# A minibinder against a Streptosporangiales carrier domain

The starting design was a 93-residue minibinder that laid two helices against its target, a carrier domain-containing protein from Streptosporangiales.

Target sequence: MTADAGRLERELADMIAGVSGGGISAEEVLAGEHPLSALGLTSLARIHLIDEIEDAYGVDIDLRGELPTFEHVGTLATALASLLEGDAA

Starting binder sequence: SERRELPNGNTVEEDEDEDGDKMRLYAILRDVKRGIDYIFELERDGDDIRLAVYSERGDERFRIKDEKIFRLLKKAIIAGDLEAILDLVAEYQ

Structure prediction before any mutation:
């Protein structure tokens, strides 16, 4: 994991905890032992999370093909890093 | 315009002009637990944003004044996420 991906994971974990209203801790997210839906992330909270990510990082997330990406912060961070690389290029 | 079918037989169709000034998003989504079909029609004409919701229980129409709510509704409908759509409609009231 690169330093950038690690930073993204921590930032995303904090956002996930925030949109969950405190029902999910950043530590639980970073542990990666359970999918986010199993930790209690609701459908509405996930939509809020995606909107928050788009706003914070200036990216546009295509929901039609990437639903499994949102079950683990590691895969989400990797996908986000790829989007950010596309912008920089 | 684009039409996409979701895995559970739901249908999502989007039609947007080049400027993004007019948009129509139409979806048929099934509540699998109850066997009820919902039809959602999200329309935008400049600043005029409207959501129509049709079901066996009747129809409701909403004027959407908040750009963030519009973005969230659009995302939820495109994802076919009935629970998120209904929660958004309930909270927007």
């Amino acid at each position: 994991m690169t330093a950038d991906a690690g930073r993204l994971e921590r930032e995303l974990a904090d956002m996930i905890a925030g949109v969950s209203g405190g029902g999910i801790s950043a530590e639980e997210v970073l542990a990666g032992e359970h999918p986010l839906s199993a930790l209690g992330l609701t459908s509405l909270a996930r939509i809020h999370l995606i909107d928050e990510i788009e706003d914070a990082y200036g990216v546009d997330i295509d929901l039609r093909g990437e639903l499994p990406t949102f079950e683990h912060v590691g895969t989400l961070a990797t996908a986000l890093a790829s989007l950010l690389e596309g912008d920089a290029a | 315009s684009e039409r996409r079918e979701l895995p559970n037989g739901n249908t999502v169709e989007e039609d947007e002009d080049e400027d993004g000034d007019k948009m129509r998003l139409y979806a048929i989504l099934r509540d699998v637990k109850r066997g009820i079909d919902y039809i959602f029609e999200l329309e935008r004409d400049g600043d005029d944003i409207r959501l129509a919701v049709y079901s066996e229980r009747g129809d409701e129409r909403f004027r959407i004044k908040d750009e963030k709510i519009f973005r969230l509704l659009k995302k939820a409908i495109i994802a076919g996420d009935l629970e998120a759509i209904l929660d958004l409609v309930a909270e927007y009231q």

The binder's first helix lay across the target's Ile47, His48, Asp51 and Glu54 and reached the loop bearing Leu63 and Arg64. Its second helix met the target's Ser43 and Leu44, while its first strand approached Arg64. Every structure, gain, loss and neutral effect described here is a computational estimate, not a measurement. All edits were made in the binder, each time on the best design so far, called the baseline.

## The first strand and the target's Arg64

The first variant had tryptophan in place of Glu2, tyrosine in place of Arg4 and glutamine in place of Lys68. Glu2 had formed a salt bridge with the target's Arg64, Arg4 had rested against that like-charged residue, and Lys68 had grazed the target's His48 and Asp51. Set against the baseline, the variant was predicted to bind about equally well, and was not kept. Both aromatic rings lay against Arg64, and Gln68 remained peripheral. Losing an attraction and a repulsion together may have cancelled out.

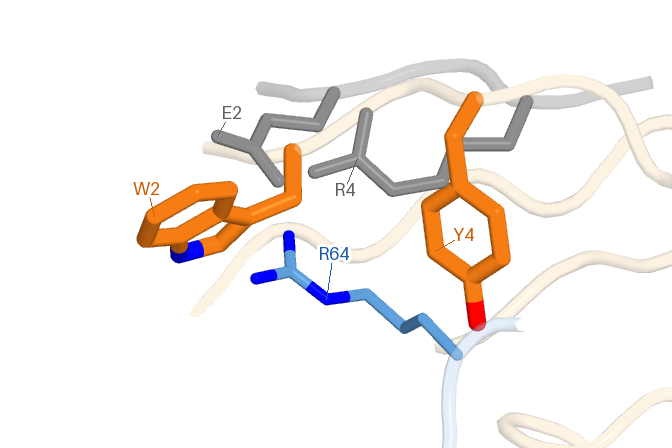
Tryptophan in place of Glu2 and tyrosine in place of Arg4 beside the target's Arg64, with old side chains gray, new ones orange and target residues blue. Each close-up shows one of several predicted models, with close polar atoms joined by dashes; the description keeps to bonds found in a majority of the models.

The next put glutamate in place of Arg4, beside the target's Arg64, and phenylalanine in place of Ala76, which touched the target's Ile47. With these edits, predicted binding fell sharply, and no reliable pose emerged. Glutamate should complement an arginine, so crowding by the ring seemed the likelier cause, though neither edit was tested alone.

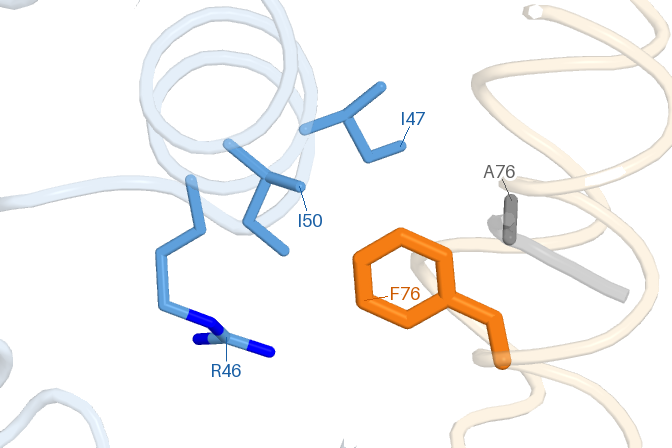
Phenylalanine in place of Ala76, near the target's Arg46, Ile47 and Ile50.

## The second helix and its adjoining loop

Glutamine in place of Tyr92 changed a residue with no lasting hold on the target. The prediction was an improvement, and this variant became the baseline. Gln92 made no steady contact either, so the contacts did not explain the gain.

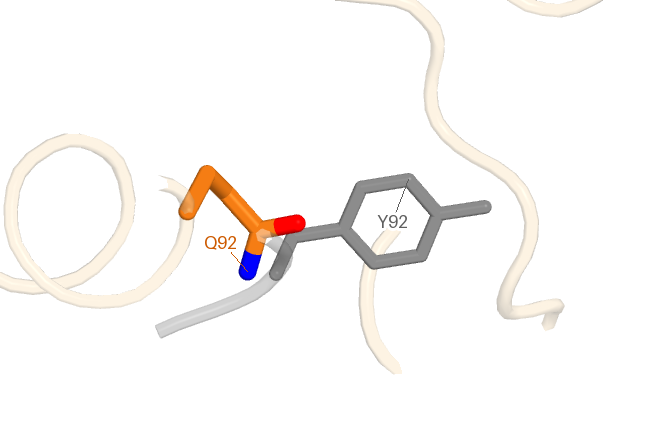
Glutamine in place of Tyr92, with no target residue near enough to draw.

Lysine in place of Arg4, next to the target's Arg64, was paired with methionine in place of Glu83, which had hydrogen-bonded to the target's Ser43. Compared with the baseline, computed binding was judged worse. Lys4 and the binder's Leu6 both touched Arg64, but Met83 lost hold of the target. The missing hydrogen bond may have contributed.

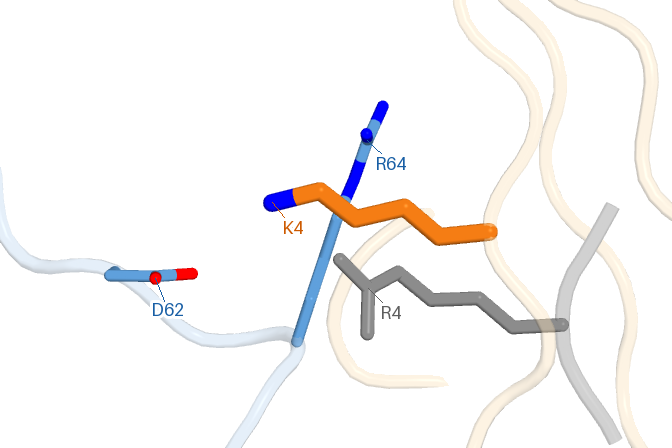
Lysine in place of Arg4, near the target's Asp62 and Arg64.

Another variant carried alanine in place of Asp81 and glutamine in place of Glu91. Asp81, salt-bridged to the target's Arg46 at the start, hydrogen-bonded to the target's Ser43 in the baseline, while Glu91 only brushed the target's Leu44. This variant was a stronger predicted binder and became the baseline. Ala81 grazed the target's Ile47 and Gln91 stayed marginal, but the binder's Arg71 and Ala84 settled against the target's Asp51 and Leu44, respectively. Shedding two negative charges may have helped against this acidic target.

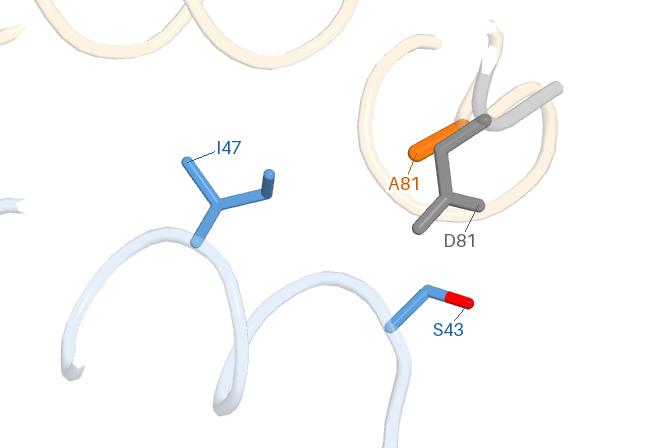
Alanine in place of Asp81, near the target's Ser43 and Ile47.

## The first helix over the target's Ile47 and Asp51

Aspartate in place of Ala76 altered the residue resting on the target's Ile47. With this single edit, modelled binding dropped steeply, and the binder could not be placed with confidence. The position probably needed a small nonpolar side chain, since a carboxylate pressed against isoleucine gives up water without gaining a partner.

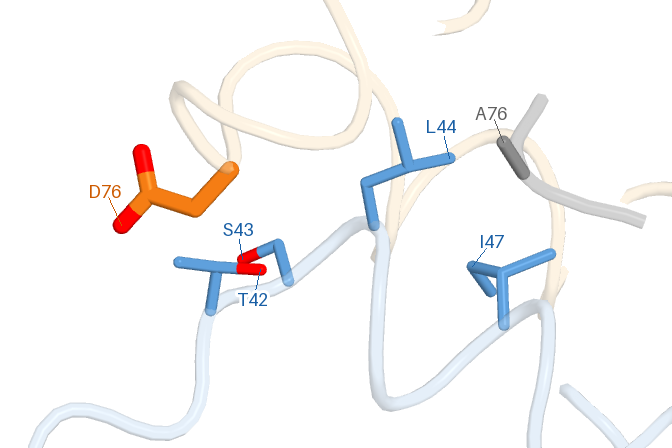
Aspartate in place of Ala76, superposed on the baseline pose near the target's Ser43, Leu44 and Ile47.

Valine in place of Leu72, leucine in place of Lys75 and asparagine in place of Ala79 came together. On the target, Leu72 had covered Ile47, His48 and Asp51; Lys75 had touched Ile47 and Leu63 and formed salt bridges with Asp51 and Glu54; and Ala79 had skimmed Ile47 and Leu63. The prediction was a large regression, without a dependable pose. Shorter nonpolar reach and the loss of the lysine's charge could both have contributed.

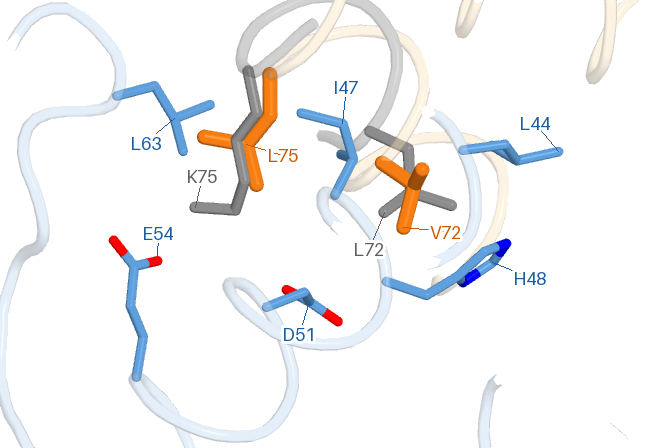
Leucine in place of Lys75 and valine in place of Leu72, near the target's Ile47, His48, Asp51, Glu54 and Leu63.

Histidine in place of Lys75 changed that salt-bridging residue alone. Its computed binding was judged worse than the baseline's. His75 still touched the target's Ile47, Asp51 and Leu63, but a hydrogen bond to Glu54 replaced the salt bridges, and the binder's Lys68 paired with Asp51 instead. A largely neutral ring was presumably a poorer match for the two acids.

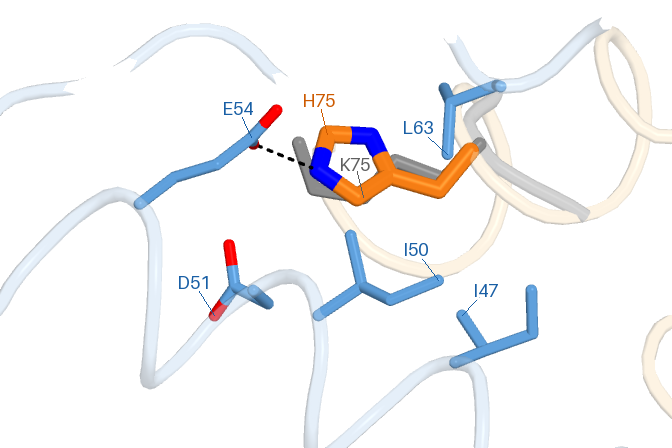
Histidine in place of Lys75, near the target's Ile47, Asp51, Glu54 and Leu63.

## Across both helices

One variant combined asparagine in place of Arg71, leucine in place of Ala81 and valine in place of Leu88. On the target, these had respectively formed a salt bridge with Asp51, grazed Ile47 and leaned on Leu44. The variant was predicted to be a much weaker binder. Asn71 lost contact, Leu81 pressed against Ser43 and Ile47, and Val88 still met Leu44. The binder's Glu2 and Ala79 engaged the target's Arg64 and Pro68, but its Leu72 slipped from Asp51 and its Ala76 from Ile47, suggesting that the first helix had shifted.

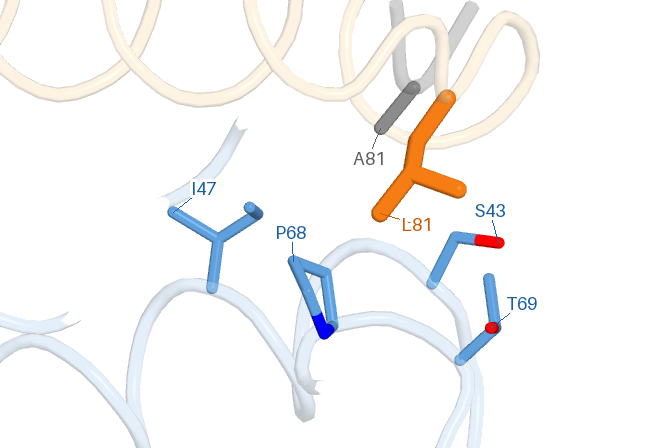
Leucine in place of Ala81, near the target's Ser43, Ile47, Pro68 and Thr69.

Next came glutamate in place of Lys68, asparagine in place of Leu72 and lysine in place of Glu83. Leu72 had covered the target's Ile47, His48 and Asp51, whereas Lys68 lightly touched the latter two and Glu83 by now only brushed the target's Ser43. Predicted binding fell far, leaving no trustworthy pose. A polar amide was plausibly poor cover for Ile47, although either charge reversal might also have mattered.

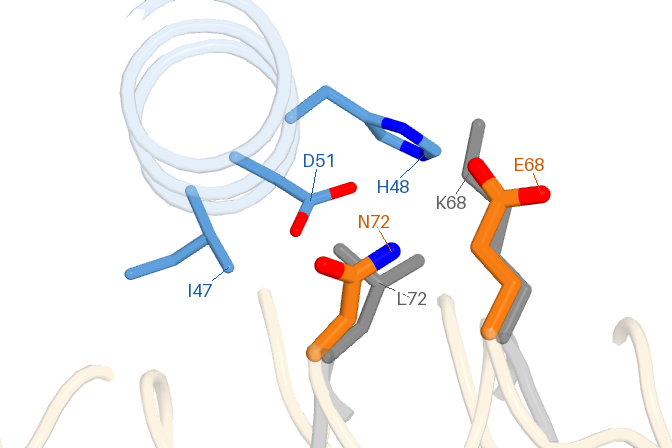
Asparagine in place of Leu72 and glutamate in place of Lys68, superposed on the baseline pose near the target's Ile47, His48 and Asp51.

Threonine in place of Leu72 was joined by asparagine in place of Ala81 and lysine in place of Ala84. The leucine and Ala81 had both reached the target's Ile47, and Ala84 had sat against the target's Ser43 and Leu44. The modelled result was a severe regression, with the binder's placement unresolved. Threonine may have been too short, or lysine too bulky.

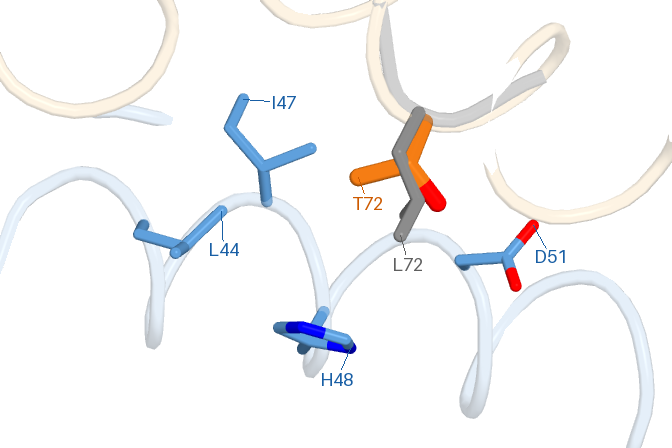
Threonine in place of Leu72, superposed on the baseline pose near the target's Leu44, Ile47, His48 and Asp51.

Methionine in place of Ala76 and tryptophan in place of Ala79 enlarged one residue lying on the target's Ile47 and another skimming its Ile47 and Leu63. Computed binding was judged far worse, and no convincing pose was found. The helix probably lay too close to the target to admit such bulk, even when nonpolar.

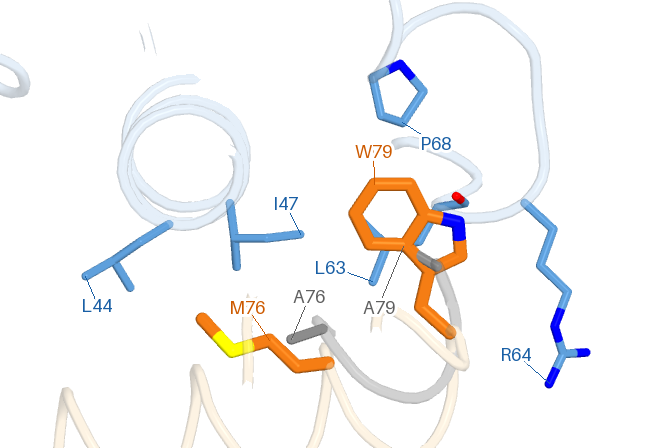
Tryptophan in place of Ala79 and methionine in place of Ala76, near the target's Leu44, Ile47, Leu63, Arg64 and Pro68.

Arginine in place of Lys75, the partner of the target's Asp51 and Glu54, accompanied tryptophan in place of Asp87 and glutamate in place of Gln91, both at the fringe of the target's Leu44. This variant was a far weaker predicted binder and lacked a credible pose. Keeping a positive charge at position 75 did not suffice, though the indole or the restored acid could have been responsible.

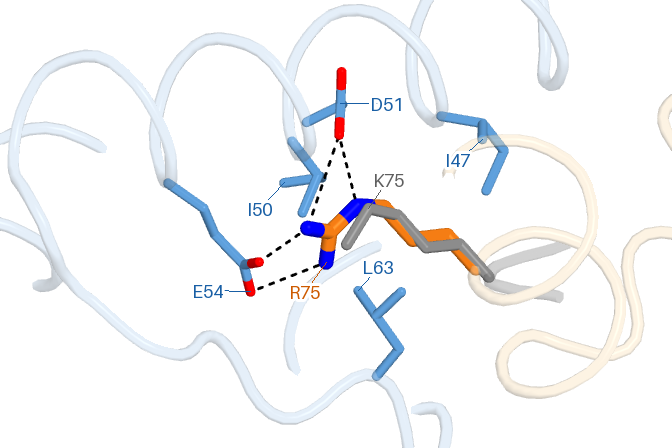
Arginine in place of Lys75, near the target's Ile47, Asp51, Glu54 and Leu63.

## The flanks at the target's Ser43 and Leu63

A further variant had glutamate in place of Lys68, threonine in place of Ala81 and aspartate in place of Ala84. On the target, Lys68 had grazed His48 and Asp51, Ala81 had grazed Ile47, and Ala84 had rested on Ser43 and Leu44. Expected binding declined sharply. Asp84 hydrogen-bonded to Ser43 and the Leu44 backbone and touched Ile47, while Thr81 stayed marginal. Glu68 hydrogen-bonded to His48 but approached the target's like-charged Glu52, and the binder's Ala76 left Ile47. The new hydrogen bonds apparently could not offset the repulsion and lost packing.

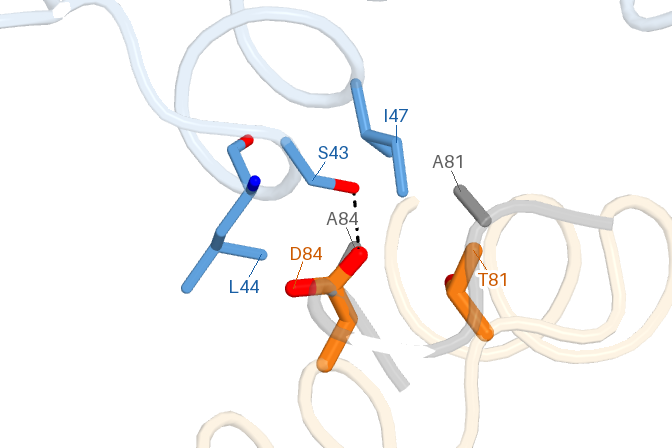
Aspartate in place of Ala84 and threonine in place of Ala81, near the target's Ser43, Leu44 and Ile47.

Methionine in place of Ile78, which lay against the target's Leu63 and Arg64, came with arginine in place of Glu83, which brushed the target's Ser43. The prediction was a large step down from the baseline. Met78 scarcely reached the loop, and Arg83 remained peripheral. The branched isoleucine may have fitted more snugly than a flexible methionine.

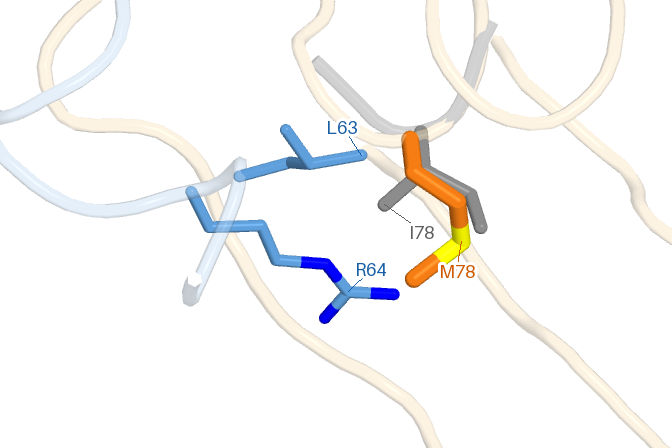
Methionine in place of Ile78, beside the target's Leu63 and Arg64.

Isoleucine in place of Leu29 and threonine in place of Ile69, neither in steady contact with the target, were combined with aspartate in place of Ala81, which grazed the target's Ile47. Computed binding was judged better, and the edits were kept. The restored Asp81 and the binder's Glu83 both hydrogen-bonded to the target's Ser43. The binder's Pro7 and Ala79 met the target's Thr69 and Leu63, respectively, while its Ala84 left Leu44. Ile29 and Thr69 of the binder stayed out of contact. The hydrogen bonds may have helped, but alanine had also featured in an improvement at position 81, so aspartate could not be credited alone.

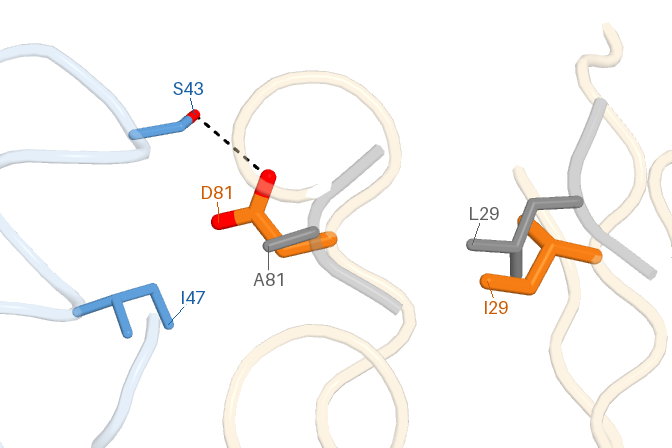
Aspartate in place of Ala81 and isoleucine in place of Leu29, with the target's Ser43 and Ile47.

## What the target asks of a binder

That variant was the best overall, with a confidently modelled interface and far better predicted binding than the start. It differed from the start only in carrying Ile29, Thr69, Gln91 and Gln92, none a principal contact, so the reason for the gain remained uncertain.

Final binder sequence: SERRELPNGNTVEEDEDEDGDKMRLYAIIRDVKRGIDYIFELERDGDDIRLAVYSERGDERFRIKDEKTFRLLKKAIIAGDLEAILDLVAQQQ

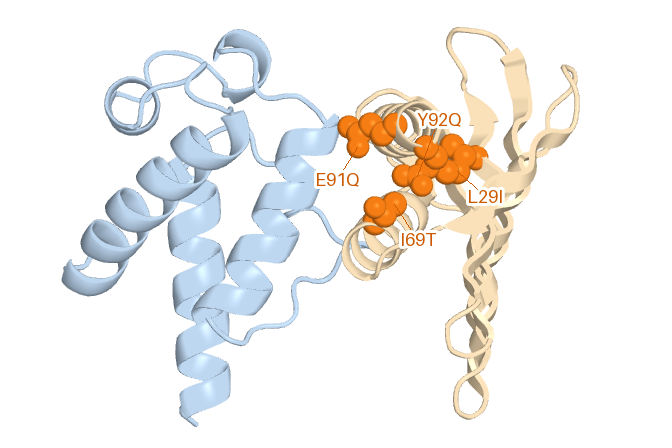
The final complex, with the target pale blue, the binder pale orange and side chains differing from the start as orange spheres.

The predictions favored a first helix seated closely on the target's Ile47, with leucine at binder position 72, alanine at 76 and 79, and isoleucine at 78 against the target's Leu63 and Arg64. The binder's Arg71 and Lys75 supplied positive charge for the target's Asp51, with the lysine also reaching Glu54. On the other flank, the preferred design set Asp81, Glu83 and a small Ala84 at the target's Ser43, and Leu88 at its Leu44.

Single edits argued against an acid at binder position 76 and histidine at 75. Combined edits argued, less specifically, against bulk at 76 and 79, shorter or polar residues at 72, charge at 84, an acid at 68, and the loss of Arg71, Ile78 or Glu83.